Engineer: How can a nanobody cover a patch of aromatic and aliphatic side chains while also suiting the charges around it? That is the problem at this site on the DUF1292 domain-containing protein from Enterococcus cecorum.

The target sequence is: MMKMIEVFIKLVNDEIKDQTILKIYDHTGDLYRYTFDGKYKAFYDESDEELGGDFEISNKFLNYEAELIEPIPKEYQLRLYEEDDLSYVVRSSYNSDFNYDLGSKMELCEFTTKFTQEEIDNDGFLKFVEKHGIKEEVEENETD

The starting binder is: EVQLVESGGGLVQAGGSLRLSCVASGIKLVNGAIAWYRQPPGNERDWVATIHKEYTEEADSVKGRFTVSRDNAKNTLYLQMNSLEPEDTATYYCWDVRNNIWGQGTLVTVSS

This is the structural model for those sequences.
Amino acid sequence: MMKMIEVFIKLVNDEIKDQTILKIYDHTGDLYRYTFDGKYKAFYDESDEELGGDFEISNKFLNYEAELIEPIPKEYQLRLYEEDDLSYVVRSSYNSDFNYDLGSKMELCEFTTKFTQEEIDNDGFLKFVEKHGIKEEVEENETD
Amino acid sequence: EVQLVESGGGLVQAGGSLRLSCVASGIKLVNGAIAWYRQPPGNERDWVATIHKEYTEEADSVKGRFTVSRDNAKNTLYLQMNSLEPEDTATYYCWDVRNNIWGQGTLVTVSS
């Protein structure tokens, strides 16, 4: 849990991801819920009313308890060769010069095989494999 | 032994052209994806172009100026670079994706 002042600090620093949920608890424990719109860089409730229409910016408001809940983005695995289970694109977090290889889809300590759509869209090699290889959606855990 | 050897780099004036070659031995390039990357001075390696089967893609920053191609008979990957700009100055590497093998690089310097 954080205070609303800390939420605004993160907002100014561009640290809030698109579709992040903001929960605000007032002094009575009433809950207000907003969703961050990354295009407008602002929070909106379910009625599309921007944060600030419901609250005056005051010391009281800035001290309300708040919670930021980041969305779980969809992730994908990319495979270059259709009939080769060892042709998944693997990214190393360890190598400072270059970080792609091919391997199994199983993630190990220093390697990731799961990419968000934003990561794919911002990397020429990942876009190439998305377009000319195989893109598989990662199955999510049903207990969540 | 699998080796990739780049060549064709050098000094060229802005607006000029160069053709880079990547000659492979120990593997056949026709069977896999091969890419060009470049490392500008003091920077990380950037993707330039990839060829796989008949598919080619070039980075947006070089599209229309750079063309990747492959000569299967010579087992050689090419990068044709036209309308060169000083920002294209870098060491250019070829990368065999399946074997994770890099060449040693060839330096391209574009003067203004």

Analyst: All structures and binding outcomes here are computed, not measured. The binder's CDR2 faces the target's helical F128, K131 and H132, while its CDR3 reaches target F98, Y100, L102 and F125.

Engineer: What happens with the binder mutations G32->R/Y55->L?

Analyst: They are predicted to diminish binding sharply. In CDR1, G32 only grazes target Y81, while Y55 in CDR2 rests against target H132. The candidate has no reliable pose, so contacts cannot tell us which mutation matters.

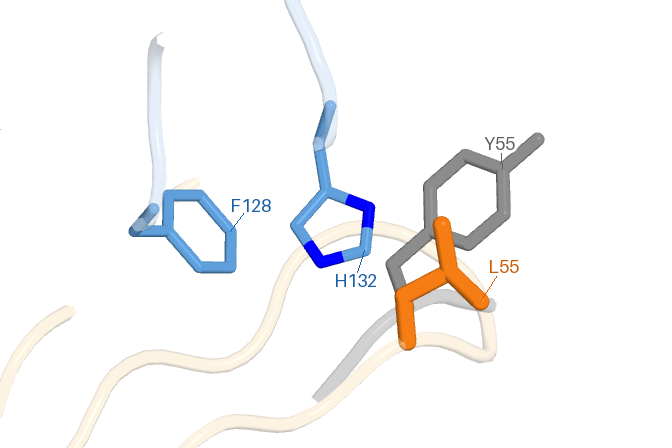
Y55->L is shown near target F128 and H132, with the old side chain gray, the new one orange and target residues blue. In every panel, a dashed line is a polar contact in that particular model; the text goes by what most predictions agree on, which may be fewer bonds.

Engineer: And H52->F/V97->K?

Analyst: This pair is expected to reduce affinity greatly. Binder H52 lies against target Y81 and F128, and V97 in CDR3 against target L80, L102 and F125. The new contacts are uncertain, but burying lysine's charge among hydrophobic groups is plausibly costly.

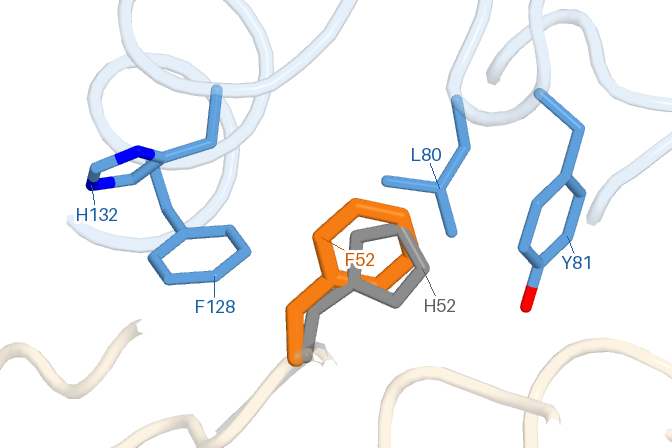
H52->F is overlaid on the earlier pose beside target L80, Y81, F128 and H132.

Engineer: What about G32->W/W95->M?

Analyst: The candidate is predicted to diminish binding, and cannot be placed with confidence. W95 in CDR3 normally meets target F98, Y100 and F125. Methionine may cover those rings less well, though the added bulk at binder position 32 could also contribute.

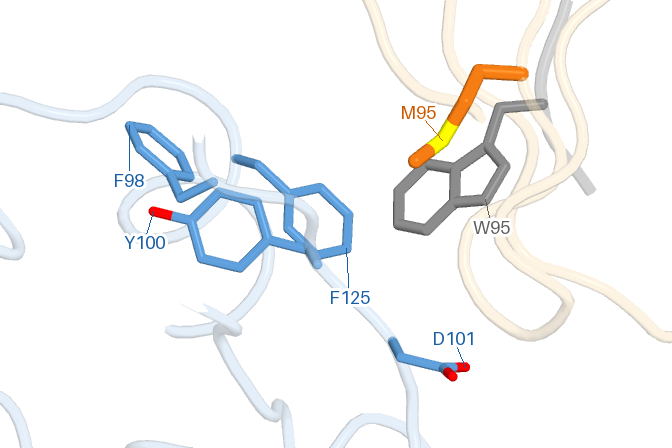
W95->M appears with target F98, Y100, D101 and F125.

Engineer: How does H52->M/K53->R fare?

Analyst: It is predicted to boost binding and becomes the running best. Binder M52 keeps histidine's contacts with target Y81 and F128 and adds L80 and H132, perhaps because a flexible, nonpolar chain fits between them. Binder R53 just brushes target Y81, whereas lysine has no steady partner.

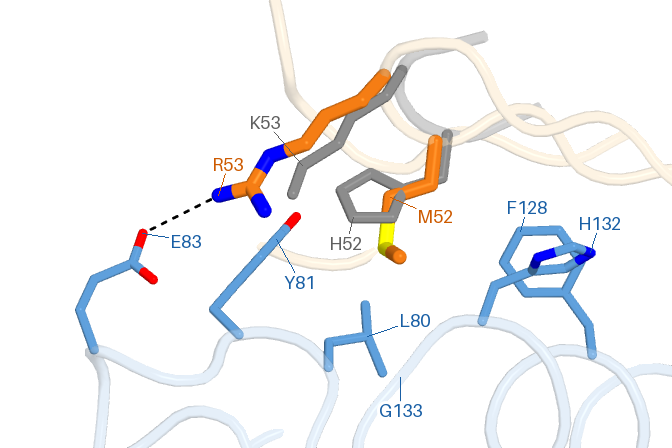
H52->M/K53->R is shown among target L80, Y81, E83, F128 and H132.

Engineer: On that background, what does T50->V/W95->V do?

Analyst: It is expected to reduce affinity substantially. T50 in CDR2 touches target F128, and binder W95 spans the target's aromatic cluster. No dependable pose emerges, but valine is probably too small to replace tryptophan.

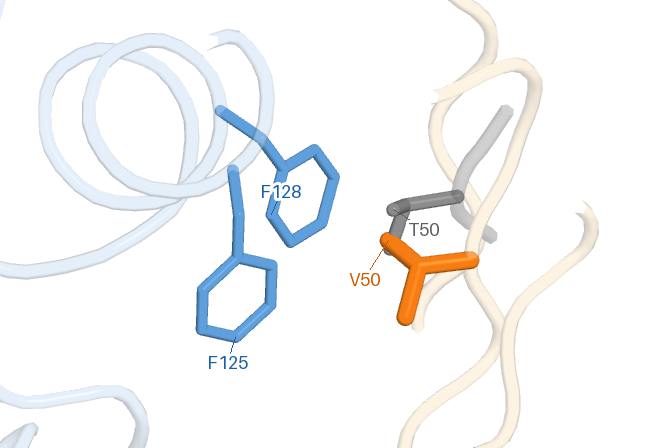
T50->V appears beside target F125 and F128.

Engineer: And M52->F/Y55->H?

Analyst: Predicted binding is about the same, so the running best stands. Binder F52 retains target L80, Y81 and F128 but loses H132, while binder H55 gains a hydrogen bond to that same histidine.

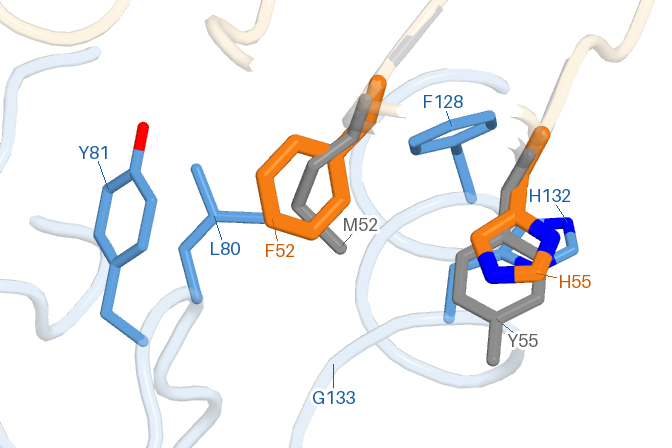
M52->F/Y55->H is shown with target L80, Y81, F128 and H132.

Engineer: What about Y55->H alone?

Analyst: That is expected to enhance affinity, and it is carried forward. Like tyrosine, histidine lies against target H132, but its ring also supplies a hydrogen bond. Elsewhere, binder R98 leaves target Y81 and hydrogen-bonds to the backbone of target L86. By inference, F52 offsets this benefit in the previous candidate.

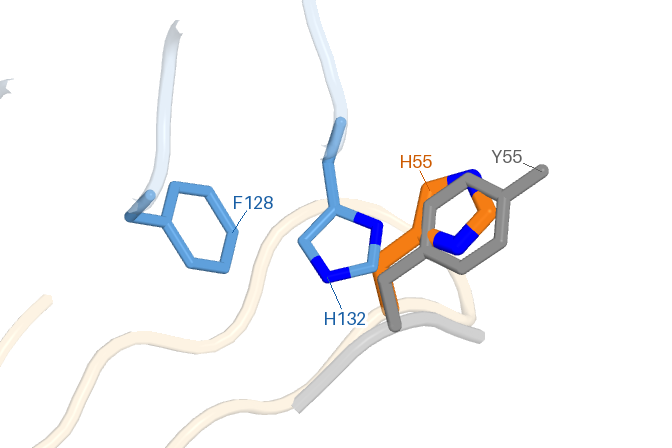
Y55->H appears next to target F128 and H132.

Engineer: What comes of T50->D/V97->P?

Analyst: Together they are predicted to diminish binding severely, leaving no trustworthy pose. Aspartate would put a charge where threonine meets target F128, and proline could distort CDR3 where valine meets target L102 and F125. Either might be responsible.

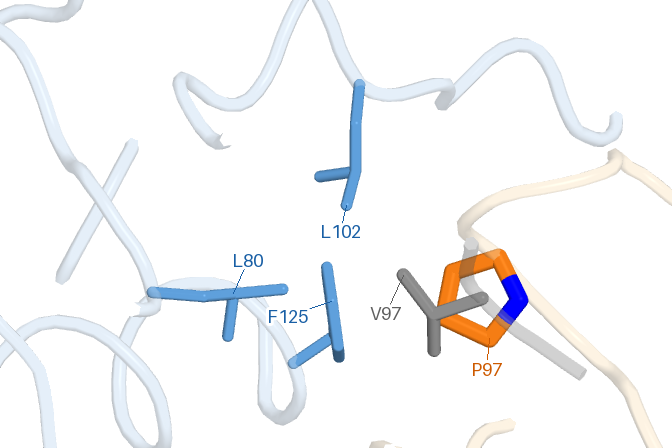
V97->P is superimposed on the earlier pose near target L80, L102 and F125.

Engineer: And the charge reversal R53->E?

Analyst: Expected affinity hardly moves, and arginine stays. Binder R53 now leans on target Y81, while glutamate finds no lasting contact. That tolerance suggests M52 supplies most of the earlier gain from H52->M/K53->R, although no candidate isolates it.

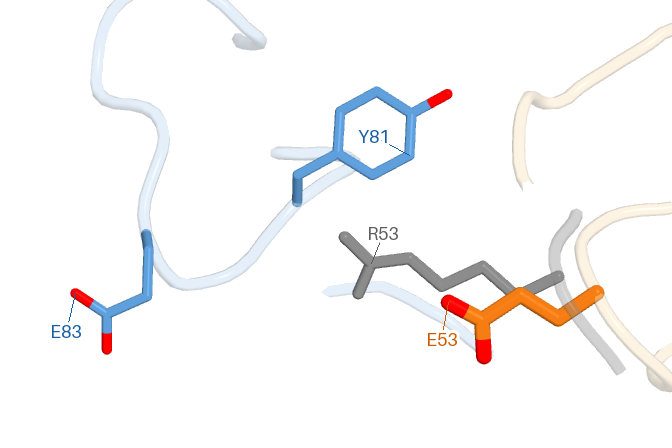
R53->E is shown with target Y81 and E83.

Engineer: How about M52->H/V97->F?

Analyst: These mutations are expected to reduce affinity steeply. Restoring histidine may give up methionine's wider reach, and phenylalanine may crowd target L102 and F125 where valine fits. Without a credible pose, both remain guesses.

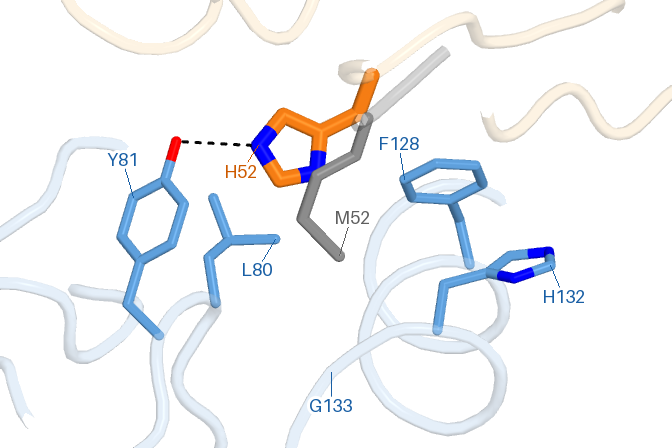
M52->H appears among target L80, Y81, F128 and H132.

Engineer: What does E57->Q do?

Analyst: It is predicted to diminish binding. In CDR2, E57 forms a salt bridge with target K131 and a hydrogen bond with target H132, while touching both and F128. Glutamine keeps only the F128 contact. The two side chains are similar in size, which points to the lost negative charge.

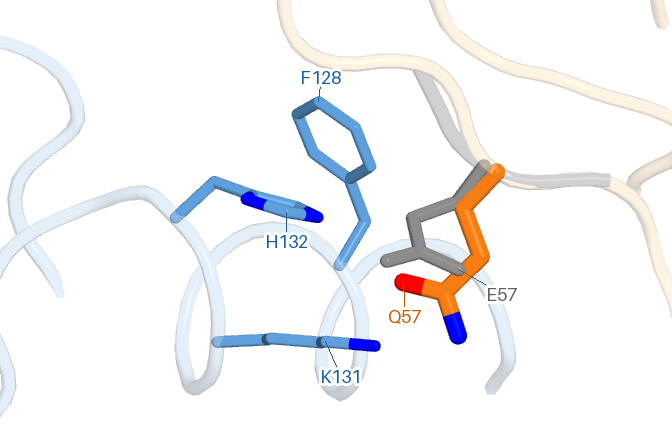
E57->Q is shown beside target F128, K131 and H132.

Engineer: And T50->M/E57->D?

Analyst: This candidate is expected to enhance affinity and takes over as the running best. Binder M50 reaches target F125 as well as F128, plausibly filling more hydrophobic space than threonine. The shorter D57 packs less widely but preserves the salt bridge and hydrogen bond. Elsewhere, binder W47 gains target F128, binder A33 loses its backbone hydrogen bond to target Y81, and binder K63 approaches the like charge of target K131. Neither mutation can be credited alone.

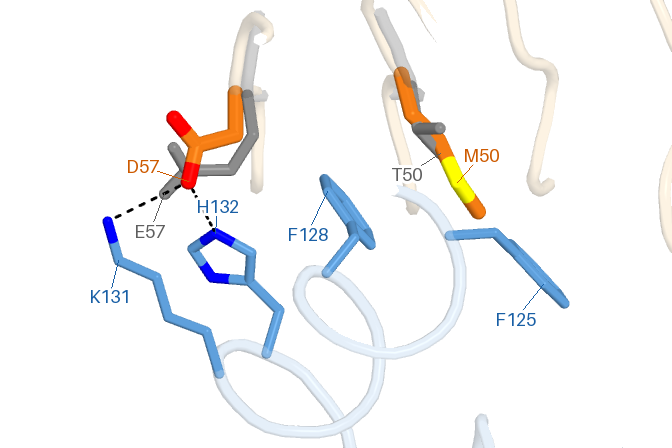
T50->M/E57->D appears with target F125, F128, K131 and H132.

Engineer: In CDR1, what about N31->T/G32->Y?

Analyst: Binding is predicted to stay essentially level, and the pair is not kept. Both positions merely skim target Y81 before and after, so even a large ring finds little to hold.

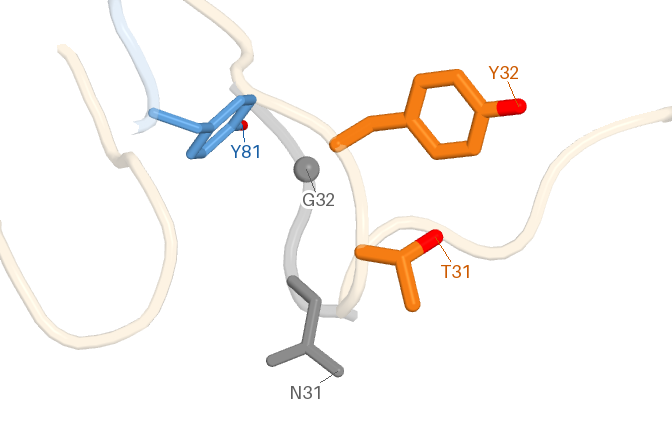
N31->T/G32->Y is shown near target Y81.

Engineer: What follows from D57->H?

Analyst: Histidine is predicted to diminish binding dramatically. Its placement is uncertain, but it removes the carboxylate that pairs with target K131 and H132, which is the likely cause.

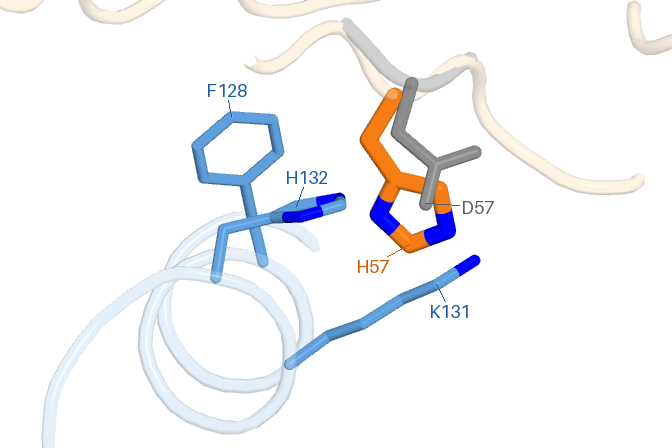
D57->H is laid over the earlier pose beside target F128, K131 and H132.

Engineer: And R98->P in CDR3?

Analyst: Expected affinity is roughly unchanged, so R98 remains. Proline gives up a salt bridge to target D84 and the hydrogen bond to target L86, and scarcely reaches target L102, which arginine lies against. The contacts do not explain why this costs so little.

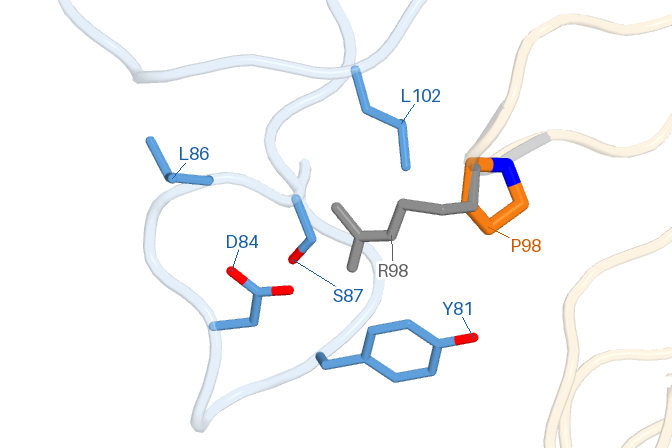
R98->P appears with target Y81, D84, L86, S87 and L102.

Engineer: How does D57->T fare?

Analyst: It is expected to reduce affinity greatly, with no convincing pose. Threonine can form hydrogen bonds but cannot replace aspartate's salt bridge to target K131, again implicating charge.

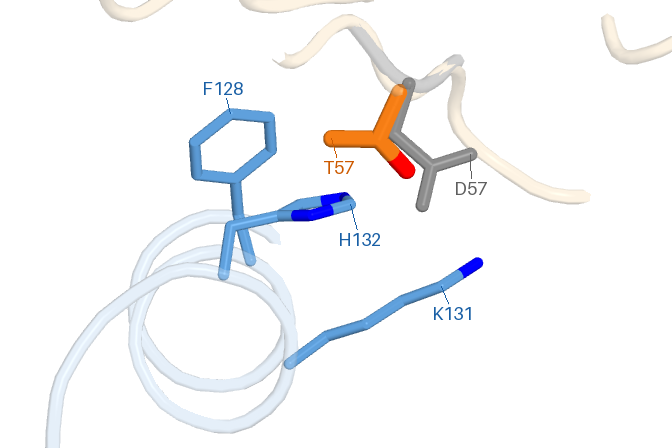
D57->T is overlaid on the earlier pose near target F128, K131 and H132.

Engineer: Which design is best overall?

Analyst: The one carrying T50->M/H52->M/K53->R/Y55->H/E57->D. These mutations are predicted to boost binding greatly over the start, with moderate confidence in the modelled interface.

Its sequence is: EVQLVESGGGLVQAGGSLRLSCVASGIKLVNGAIAWYRQPPGNERDWVAMIMREHTDEADSVKGRFTVSRDNAKNTLYLQMNSLEPEDTATYYCWDVRNNIWGQGTLVTVSS

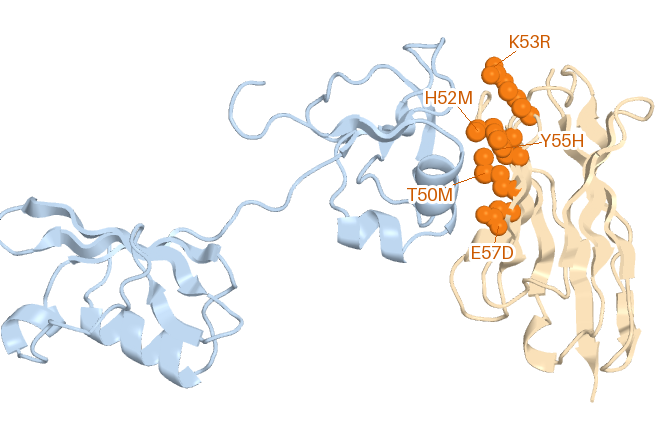
The whole complex shows the target in pale blue and the binder in pale orange, with side chains changed from the start as orange spheres.

Engineer: So what does this target want from a binder?

Analyst: The predictions favor a hydrophobic center with matched polar partners at its edge. In CDR2, that means flexible methionines at 50 and 52 around target F128, histidine at 55 to hydrogen-bond with target H132, and an acid at 57 facing target K131. They also favor keeping the large aromatic W95 and compact V97 in CDR3 against target F125 and its neighbors, though that evidence comes from paired mutations. Framework Y37, W47 and W102 add aromatic contacts but are never varied.

Binder positions 31, 32, 53 and 98 tolerate some change without predicted gain. The clearest thing to avoid is losing the negative charge at binder position 57. More tentatively, avoid shrinking W95, putting a charge at 50, or placing charge, bulk or proline at 97.